# A helical minibinder against a glutathione S-transferase family protein

The target, a glutathione S-transferase family protein from Alphaproteobacteria: MNPSNKTVTSMLRVYGRASSINVRKVLWTCDELCIAFEREDWGAGFRSTREAEFLALNPKALIPVVIDGNTVLTESNAICRFIASKHGSELLPADPARRAEVEAWMDWMISDLNMAWRYAVQALVRKRPGYDNPVEVQKSVDEWNGLMRDLDAQLAIRPDYLCDAFTLADVPVGLAIHRWLNTPIARIDLPNVMRYYNLLQTRPAFARYANDAFN

The starting binder, 64 residues long: MSERLRREIRAEVEWLAEFGARLTAWIERQEREGEISREEAERLMRALARDLIAELEKLRKIAQ

The predicted pose of the binder on its target:
Amino acid sequence: MNPSNKTVTSMLRVYGRASSINVRKVLWTCDELCIAFEREDWGAGFRSTREAEFLALNPKALIPVVIDGNTVLTESNAICRFIASKHGSELLPADPARRAEVEAWMDWMISDLNMAWRYAVQALVRKRPGYDNPVEVQKSVDEWNGLMRDLDAQLAIRPDYLCDAFTLADVPVGLAIHRWLNTPIARIDLPNVMRYYNLLQTRPAFARYANDAFN
Amino acid sequence: MSERLRREIRAEVEWLAEFGARLTAWIERQEREGEISREEAERLMRALARDLIAELEKLRKIAQ
């Protein structure tokens, strides 16, 4: 359930199926900030993002798309930063050095983790045609586990959240760990990652969006 | 307070109560099964309490 009572007459509109990791970044951010939204199902299993109506909003045919009044937003990390900034939230700190630290984690997830898991997720979760080379699957899995080991080492010296307090850094990384745990791959044992993930589980907003497999 | 707001507050309180019960049971099971230490279980219990308080504070502000 999202808390809609803070802005009774104003709603963000979110286009994208709820099982998408990128859509869940936005939904989790909204819930952390008590921001109301309405979501429409678009993407695999629902209305096609290749329909003219969707392409008029995002010619890249990718979810999520967010509409805030007359502003149309794409790119899930950018959308989350827009929401936090617009509402003056310390989820994205105003101080440039603290903000840069948060953004570096968000960028790492989409640049490093996303690239590493891409083949494995396409092959094993989405079962897309052309993603059937077991050597490429194993290479993807090995790169993914390597990055997760790097994350574990950094969490060894971070007893709580990635940037001390809970921030937007934790949103893409927390959902990425959930994906890692729920993709049918061989995983290495990473105790600091698990400690961090268990801490995230105590957040009601995380629990609402990280309790089933993404696809 | 509007009827819609009253229903939203009731639903959220009920969800948080269930969430708290489920999380407590899960933490205790993890400790019992040796998946986490007693120290980590206590840390998670304290975090759960803090997170639930924060959620109830959000509801209190909304209800004003």

The site centres on the target's largely helical stretch from Arg195 to Arg208. It also takes in the target's loop at Pro159 to Tyr161 and a segment from Asp31 to Ala36. The binder meets this surface with two helices.

All structures and binding effects described here are predicted by computation, and none has been measured in a laboratory. Each mutant is built on the template, meaning the best design so far, and is ranked against it.

## The central stretch and its charged flanks

The mutant R43H with E55D ranks about the same as the starting template. On helix 2, binder Arg43 forms a salt bridge with target Asp160, hydrogen-bonds to the Pro159 backbone and rests against the like-charged Arg195. His43 only grazes target Asp160 and Leu199, while binder Asp55 keeps the contact with target Pro204. New hydrogen bonds, from binder Glu40 to target Asn198 and binder Arg50 to target Tyr161, may offset the loss. Neither edit is kept.

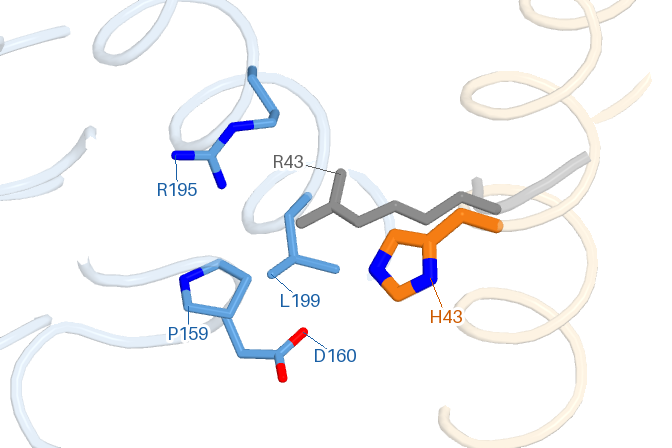
R43H, with the old side chain in gray, the new one in orange and target Pro159, Asp160, Arg195 and Leu199 in blue. Dashes in these pictures mark polar contacts in a single prediction; the text follows the consensus of the predictions, so the two can differ.

R4S with F19M ranks far worse. Binder position 4 has no lasting target contact in either form. Phe19, on helix 1, covers target Thr202, Pro204 and Ala207, whereas Met19 retains only Ala207. Binder Trp15 and Leu23 pick up contacts nearby, but the flexible methionine is probably a poor substitute for a broad ring.

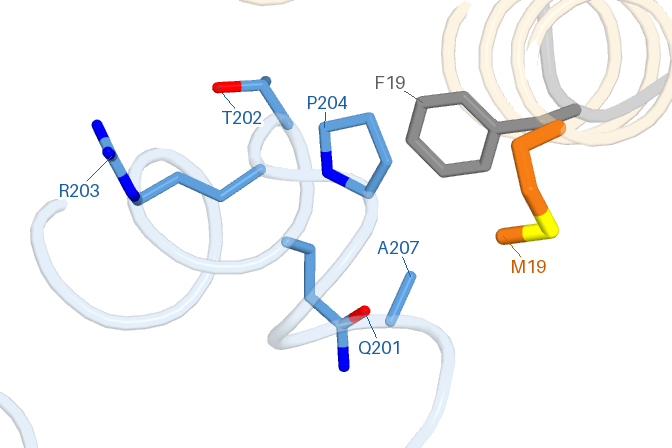
F19M beside target Thr202, Arg203, Pro204 and Ala207.

Pairing L5V with E12M leaves the ranking essentially unchanged. Binder position 5 stays off the interface. Met12 gives up the salt bridge from Glu12 to target Arg208, and binder Glu55 pairs with that arginine instead, which may compensate. The template stays as it is.

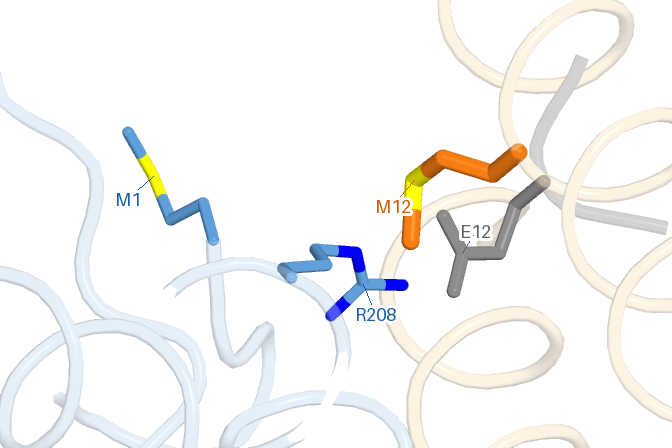
E12M with target Met1 and Arg208.

## Helix 2 along target Arg195 to Thr202

With L44P and A47K, the design ranks far worse. In the template, binder Leu44 lies against target Asn198 and binder Ala47 against target Thr202. The mutant cannot be placed reliably, so its contacts are unknown. Proline could disrupt the helix, and lysine could crowd a space suited to alanine.

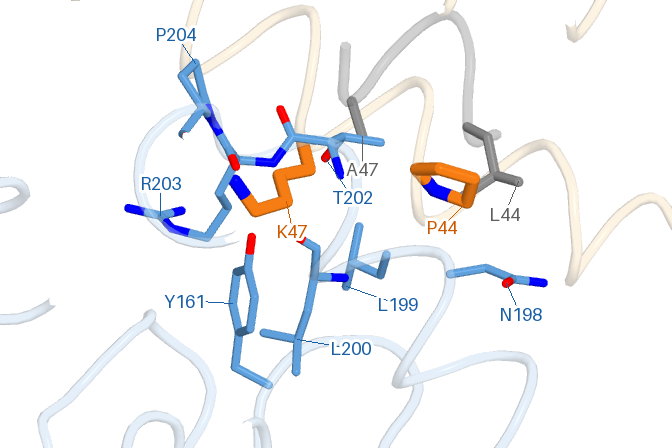
L44P and A47K laid onto the template's pose, near target Asn198, Leu199 and Thr202.

R43N with L44A also ranks far worse. The edits shorten the side chains that reach target Asp160 and Asn198, and no dependable binding arrangement emerges. Since histidine is tolerated at binder position 43, the loss of leucine's bulk is a plausible cause, though the asparagine may contribute.

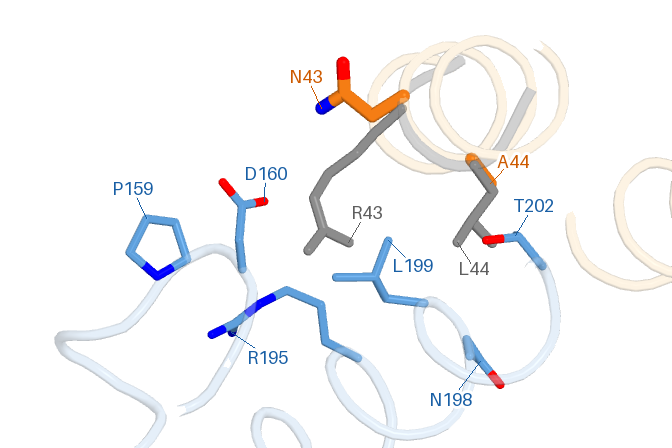
R43N and L44A overlaid on the template's pose, with target Asp160, Arg195 and Asn198.

The combination of E40Y and R43K ranks far worse. Binder Glu40 and Arg43 both touch target Arg195 in the template, but the mutant's position on the target is uncertain. Removing the acid while keeping a positive charge might increase repulsion from that arginine. The bulk of tyrosine is another possible cause.

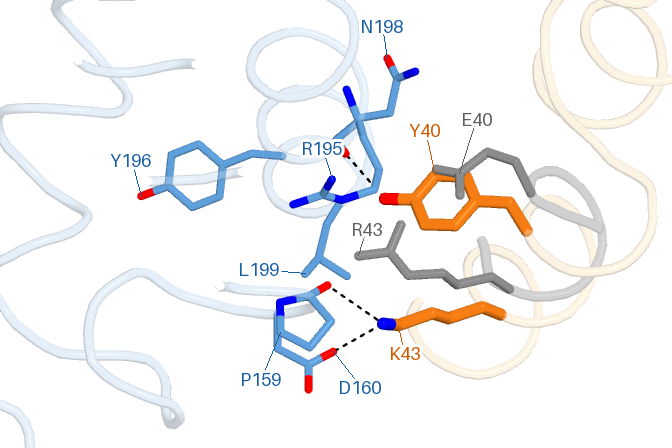
E40Y and R43K near target Pro159, Asp160, Arg195 and Asn198.

## Around target Cys34 and Pro204

E8W with L48F ranks worse. Binder Glu8 only brushes target Met1 and Asn5, while Trp8 settles against target Cys34, Ile35 and Ala36. Phe48, however, keeps little of the packing that Leu48 has on target Thr202. The binder shifts and gains some contacts, but its Asp51 loses both packing and a hydrogen bond to that threonine. Disturbance at the centre may outweigh the new contacts at the edge.

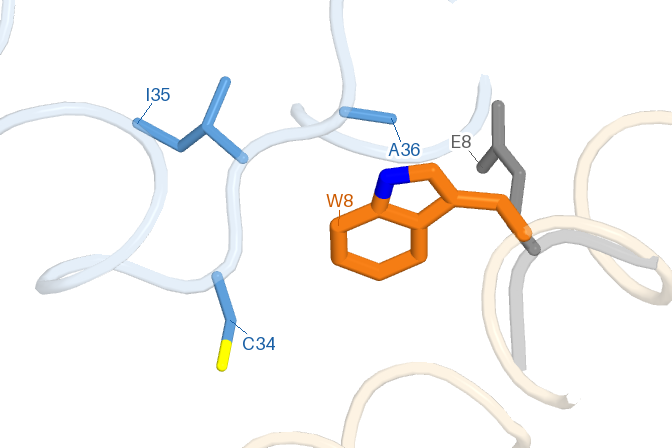
E8W beside target Cys34, Ile35 and Ala36, with the old binder laid onto the new pose.

W15Y with E55Q ranks better and becomes the template. Binder Tyr15 preserves tryptophan's packing on target Pro204 and Arg208 and adds hydrogen bonds to their backbones. Gln55 trades glutamate's contact with target Pro204 for a hydrogen bond to the target's Asp31 backbone, and binder Phe19 now also reaches target Arg203. A tyrosine hydroxyl and a glutamine amide both suit exposed backbone groups, so either edit could account for the gain.

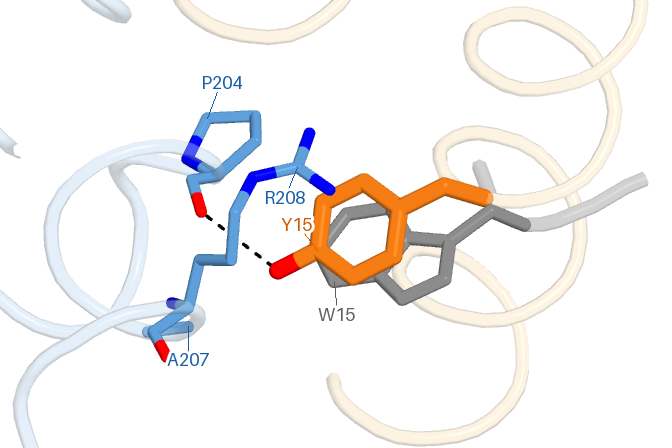
W15Y with target Pro204, Ala207 and Arg208.

Introducing F19W and D51R gives a mutant that ranks far worse. Both positions face target Thr202 and Arg203 in the template, where binder Asp51 hydrogen-bonds to the first and forms a salt bridge with the second. The mutant has no trustworthy placement. Arg51 would bring like charges together, and Trp19 may be too large for the space that phenylalanine fills.

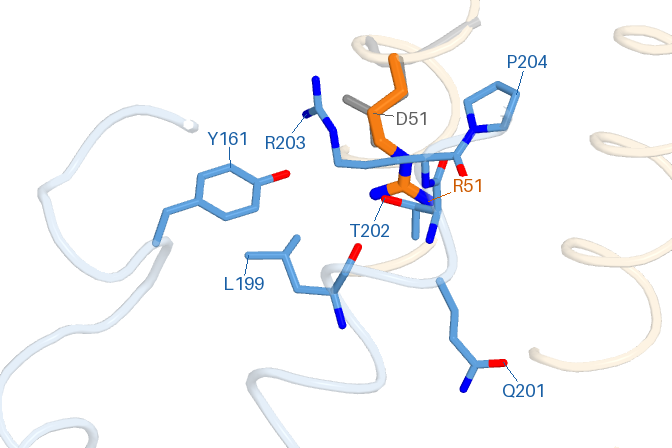
D51R superimposed on the template's pose, near target Tyr161, Thr202 and Arg203.

E8F with D51N ranks better, and both edits are carried forward. Binder Glu8 has no stable partner, whereas Phe8 lies on target Cys34 and Ala36. Asn51 gives up the salt bridge but hydrogen-bonds to target Thr202, its backbone and Arg203. Binder Leu59 also joins the packing on target Cys34, and binder Gln55 meets target Pro204. The gain may come from covering a nonpolar patch, from an amide that both donates and accepts hydrogen bonds, or from the two together.

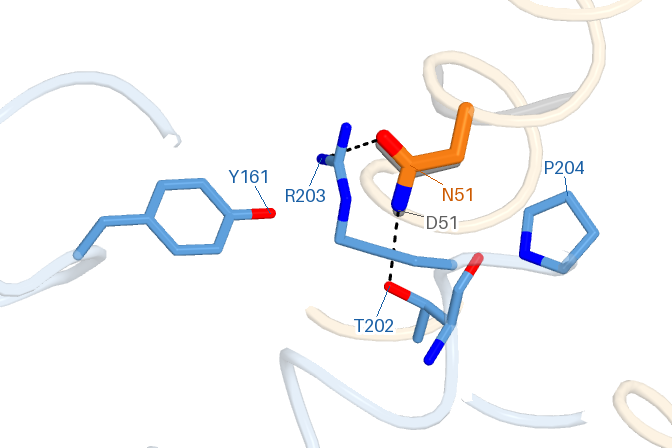
D51N among target Tyr161, Thr202, Arg203 and Pro204.

## The rim, from target Asn198 to Asp31

The mutant carrying I36V and L44E ranks far worse. Binder Ile36, in the connecting loop, only skims target Asn198, while binder Leu44 sits against target Asn198 and Thr202. The new complex is too uncertain to show contacts. A charge in place of the packed leucine is the likelier problem, in keeping with the proline and alanine mutants there.

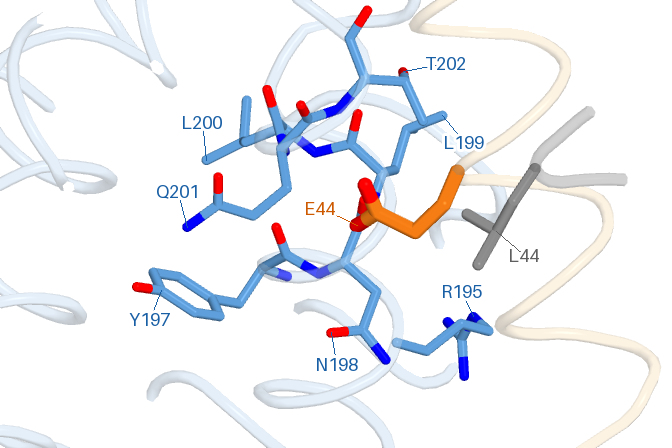
L44E laid onto the template's pose, with target Arg195, Asn198 and Thr202.

Together, F8E and Q55R rank far worse. Binder Glu8 loses the ring's contacts with target Cys34 and Ala36, and Arg55 loses glutamine's contacts with target Asp31 and Pro204. As the binder shifts, its Lys58 loses a hydrogen bond to the target's Glu32 backbone and its Leu59 leaves target Cys34. This whole side of the interface appears to loosen, though neither edit can be singled out.

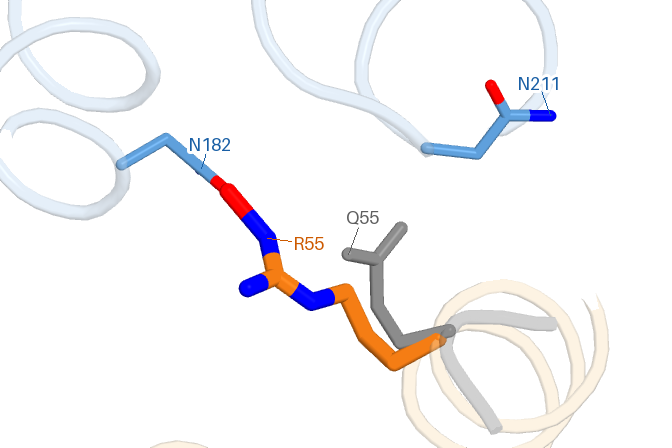
Q55R with target Asn182 and Asn211, the old binder overlaid on the new pose.

E12N with L23A ranks better, making this mutant the template. Binder Asn12 has only a glancing contact with target Arg208 in place of a salt bridge, and Ala23 gives up leucine's packing on target Thr202. Binder Trp26 gains contact with target Gln201, while binder Gln55 leaves target Pro204. These changes, mostly losses, do not readily explain the improvement.

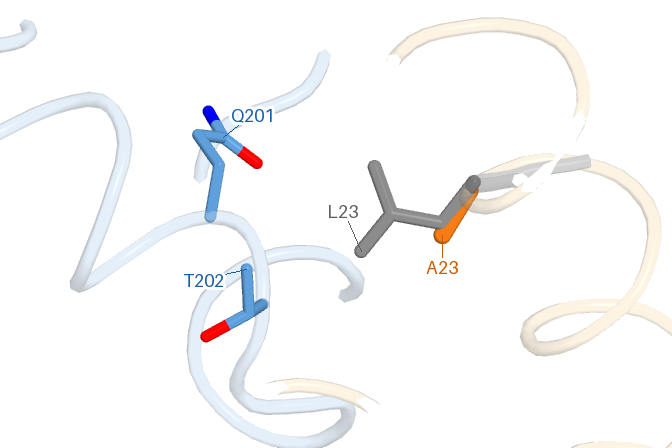
L23A beside target Gln201 and Thr202.

## The target's Pro159 and Asp160 loop

R43K with Q55L ranks far worse. In the template, binder Arg43 engages target Pro159 and Asp160, and binder Gln55 bonds to the target's Asp31 backbone. No reliable complex is predicted for the mutant. Leucine's side chain cannot make glutamine's hydrogen bond, but both mutants containing Lys43 fare badly, so either edit may be responsible.

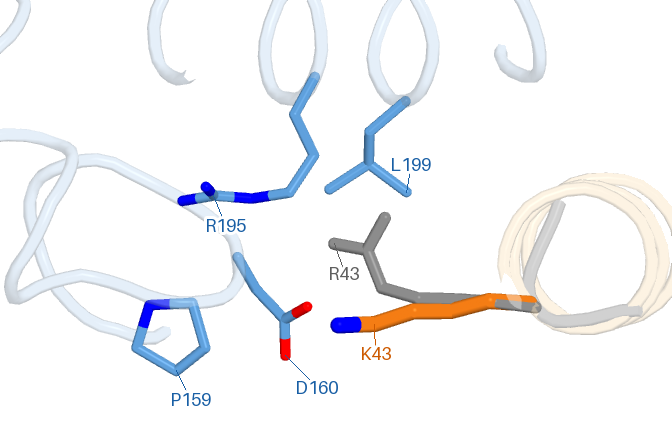
R43K placed on the template's pose, near target Pro159, Asp160 and Arg195.

With R4Q and R43Q, the design ranks about level with the template, and the edits are not adopted. Binder Arg4 touches target Met11, and binder Arg43 contacts target Pro159, Asp160 and Arg195. Neither glutamine keeps a steady contact. Arg43 therefore seems dispensable, perhaps because repulsion from target Arg195 cancels part of what its salt bridge provides.

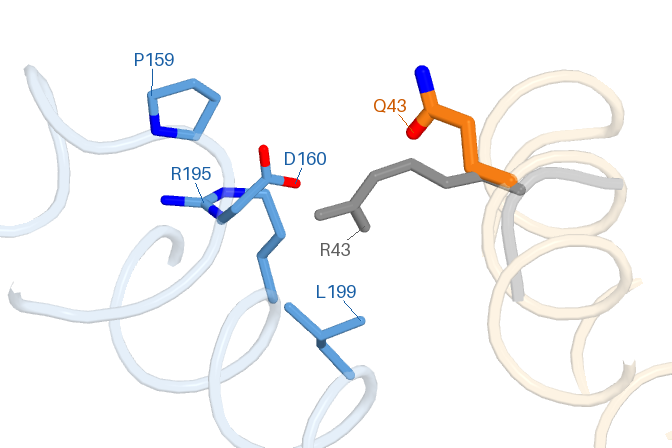
R43Q with target Pro159, Asp160, Arg195 and Leu199.

## The interface as a whole

The best design carries E8F, E12N, W15Y, L23A, D51N and E55Q. It ranks far better than the start, and its interface is predicted with confidence.

Its sequence: MSERLRRFIRANVEYLAEFGARATAWIERQEREGEISREEAERLMRALARNLIAQLEKLRKIAQ

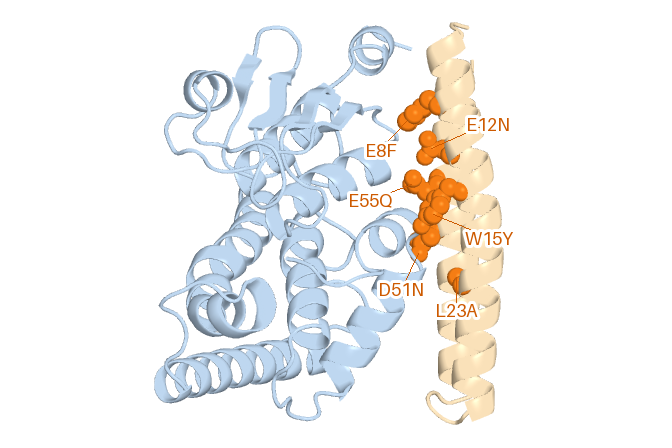
The final complex, with the target in pale blue, the binder in pale orange and the side chains that differ from the start as orange spheres.

The predictions favor a binder that packs closely over the target from Asn198 to Ala207, using Leu16, Phe19 and Trp26 on helix 1 and Leu44, Ala47 and Leu48 on helix 2. They also favor nonpolar cover for the patch around target Cys34, supplied by binder Phe8 and Leu59. Around this packing, the preferred side chains hydrogen-bond to the target's backbone: Tyr15, the neutral amides Asn51 and Gln55, and Lys58. Salt bridges from binder positions 12, 43 and 51 appear unnecessary, and alanine suffices at position 23.

Because the edits come in pairs, each preference for a single residue remains an inference. Within that limit, the predictions argue against replacing binder Phe19 or Leu44, enlarging Ala47 or Leu48, and placing lysine at 43, arginine at 51, or arginine or leucine at 55.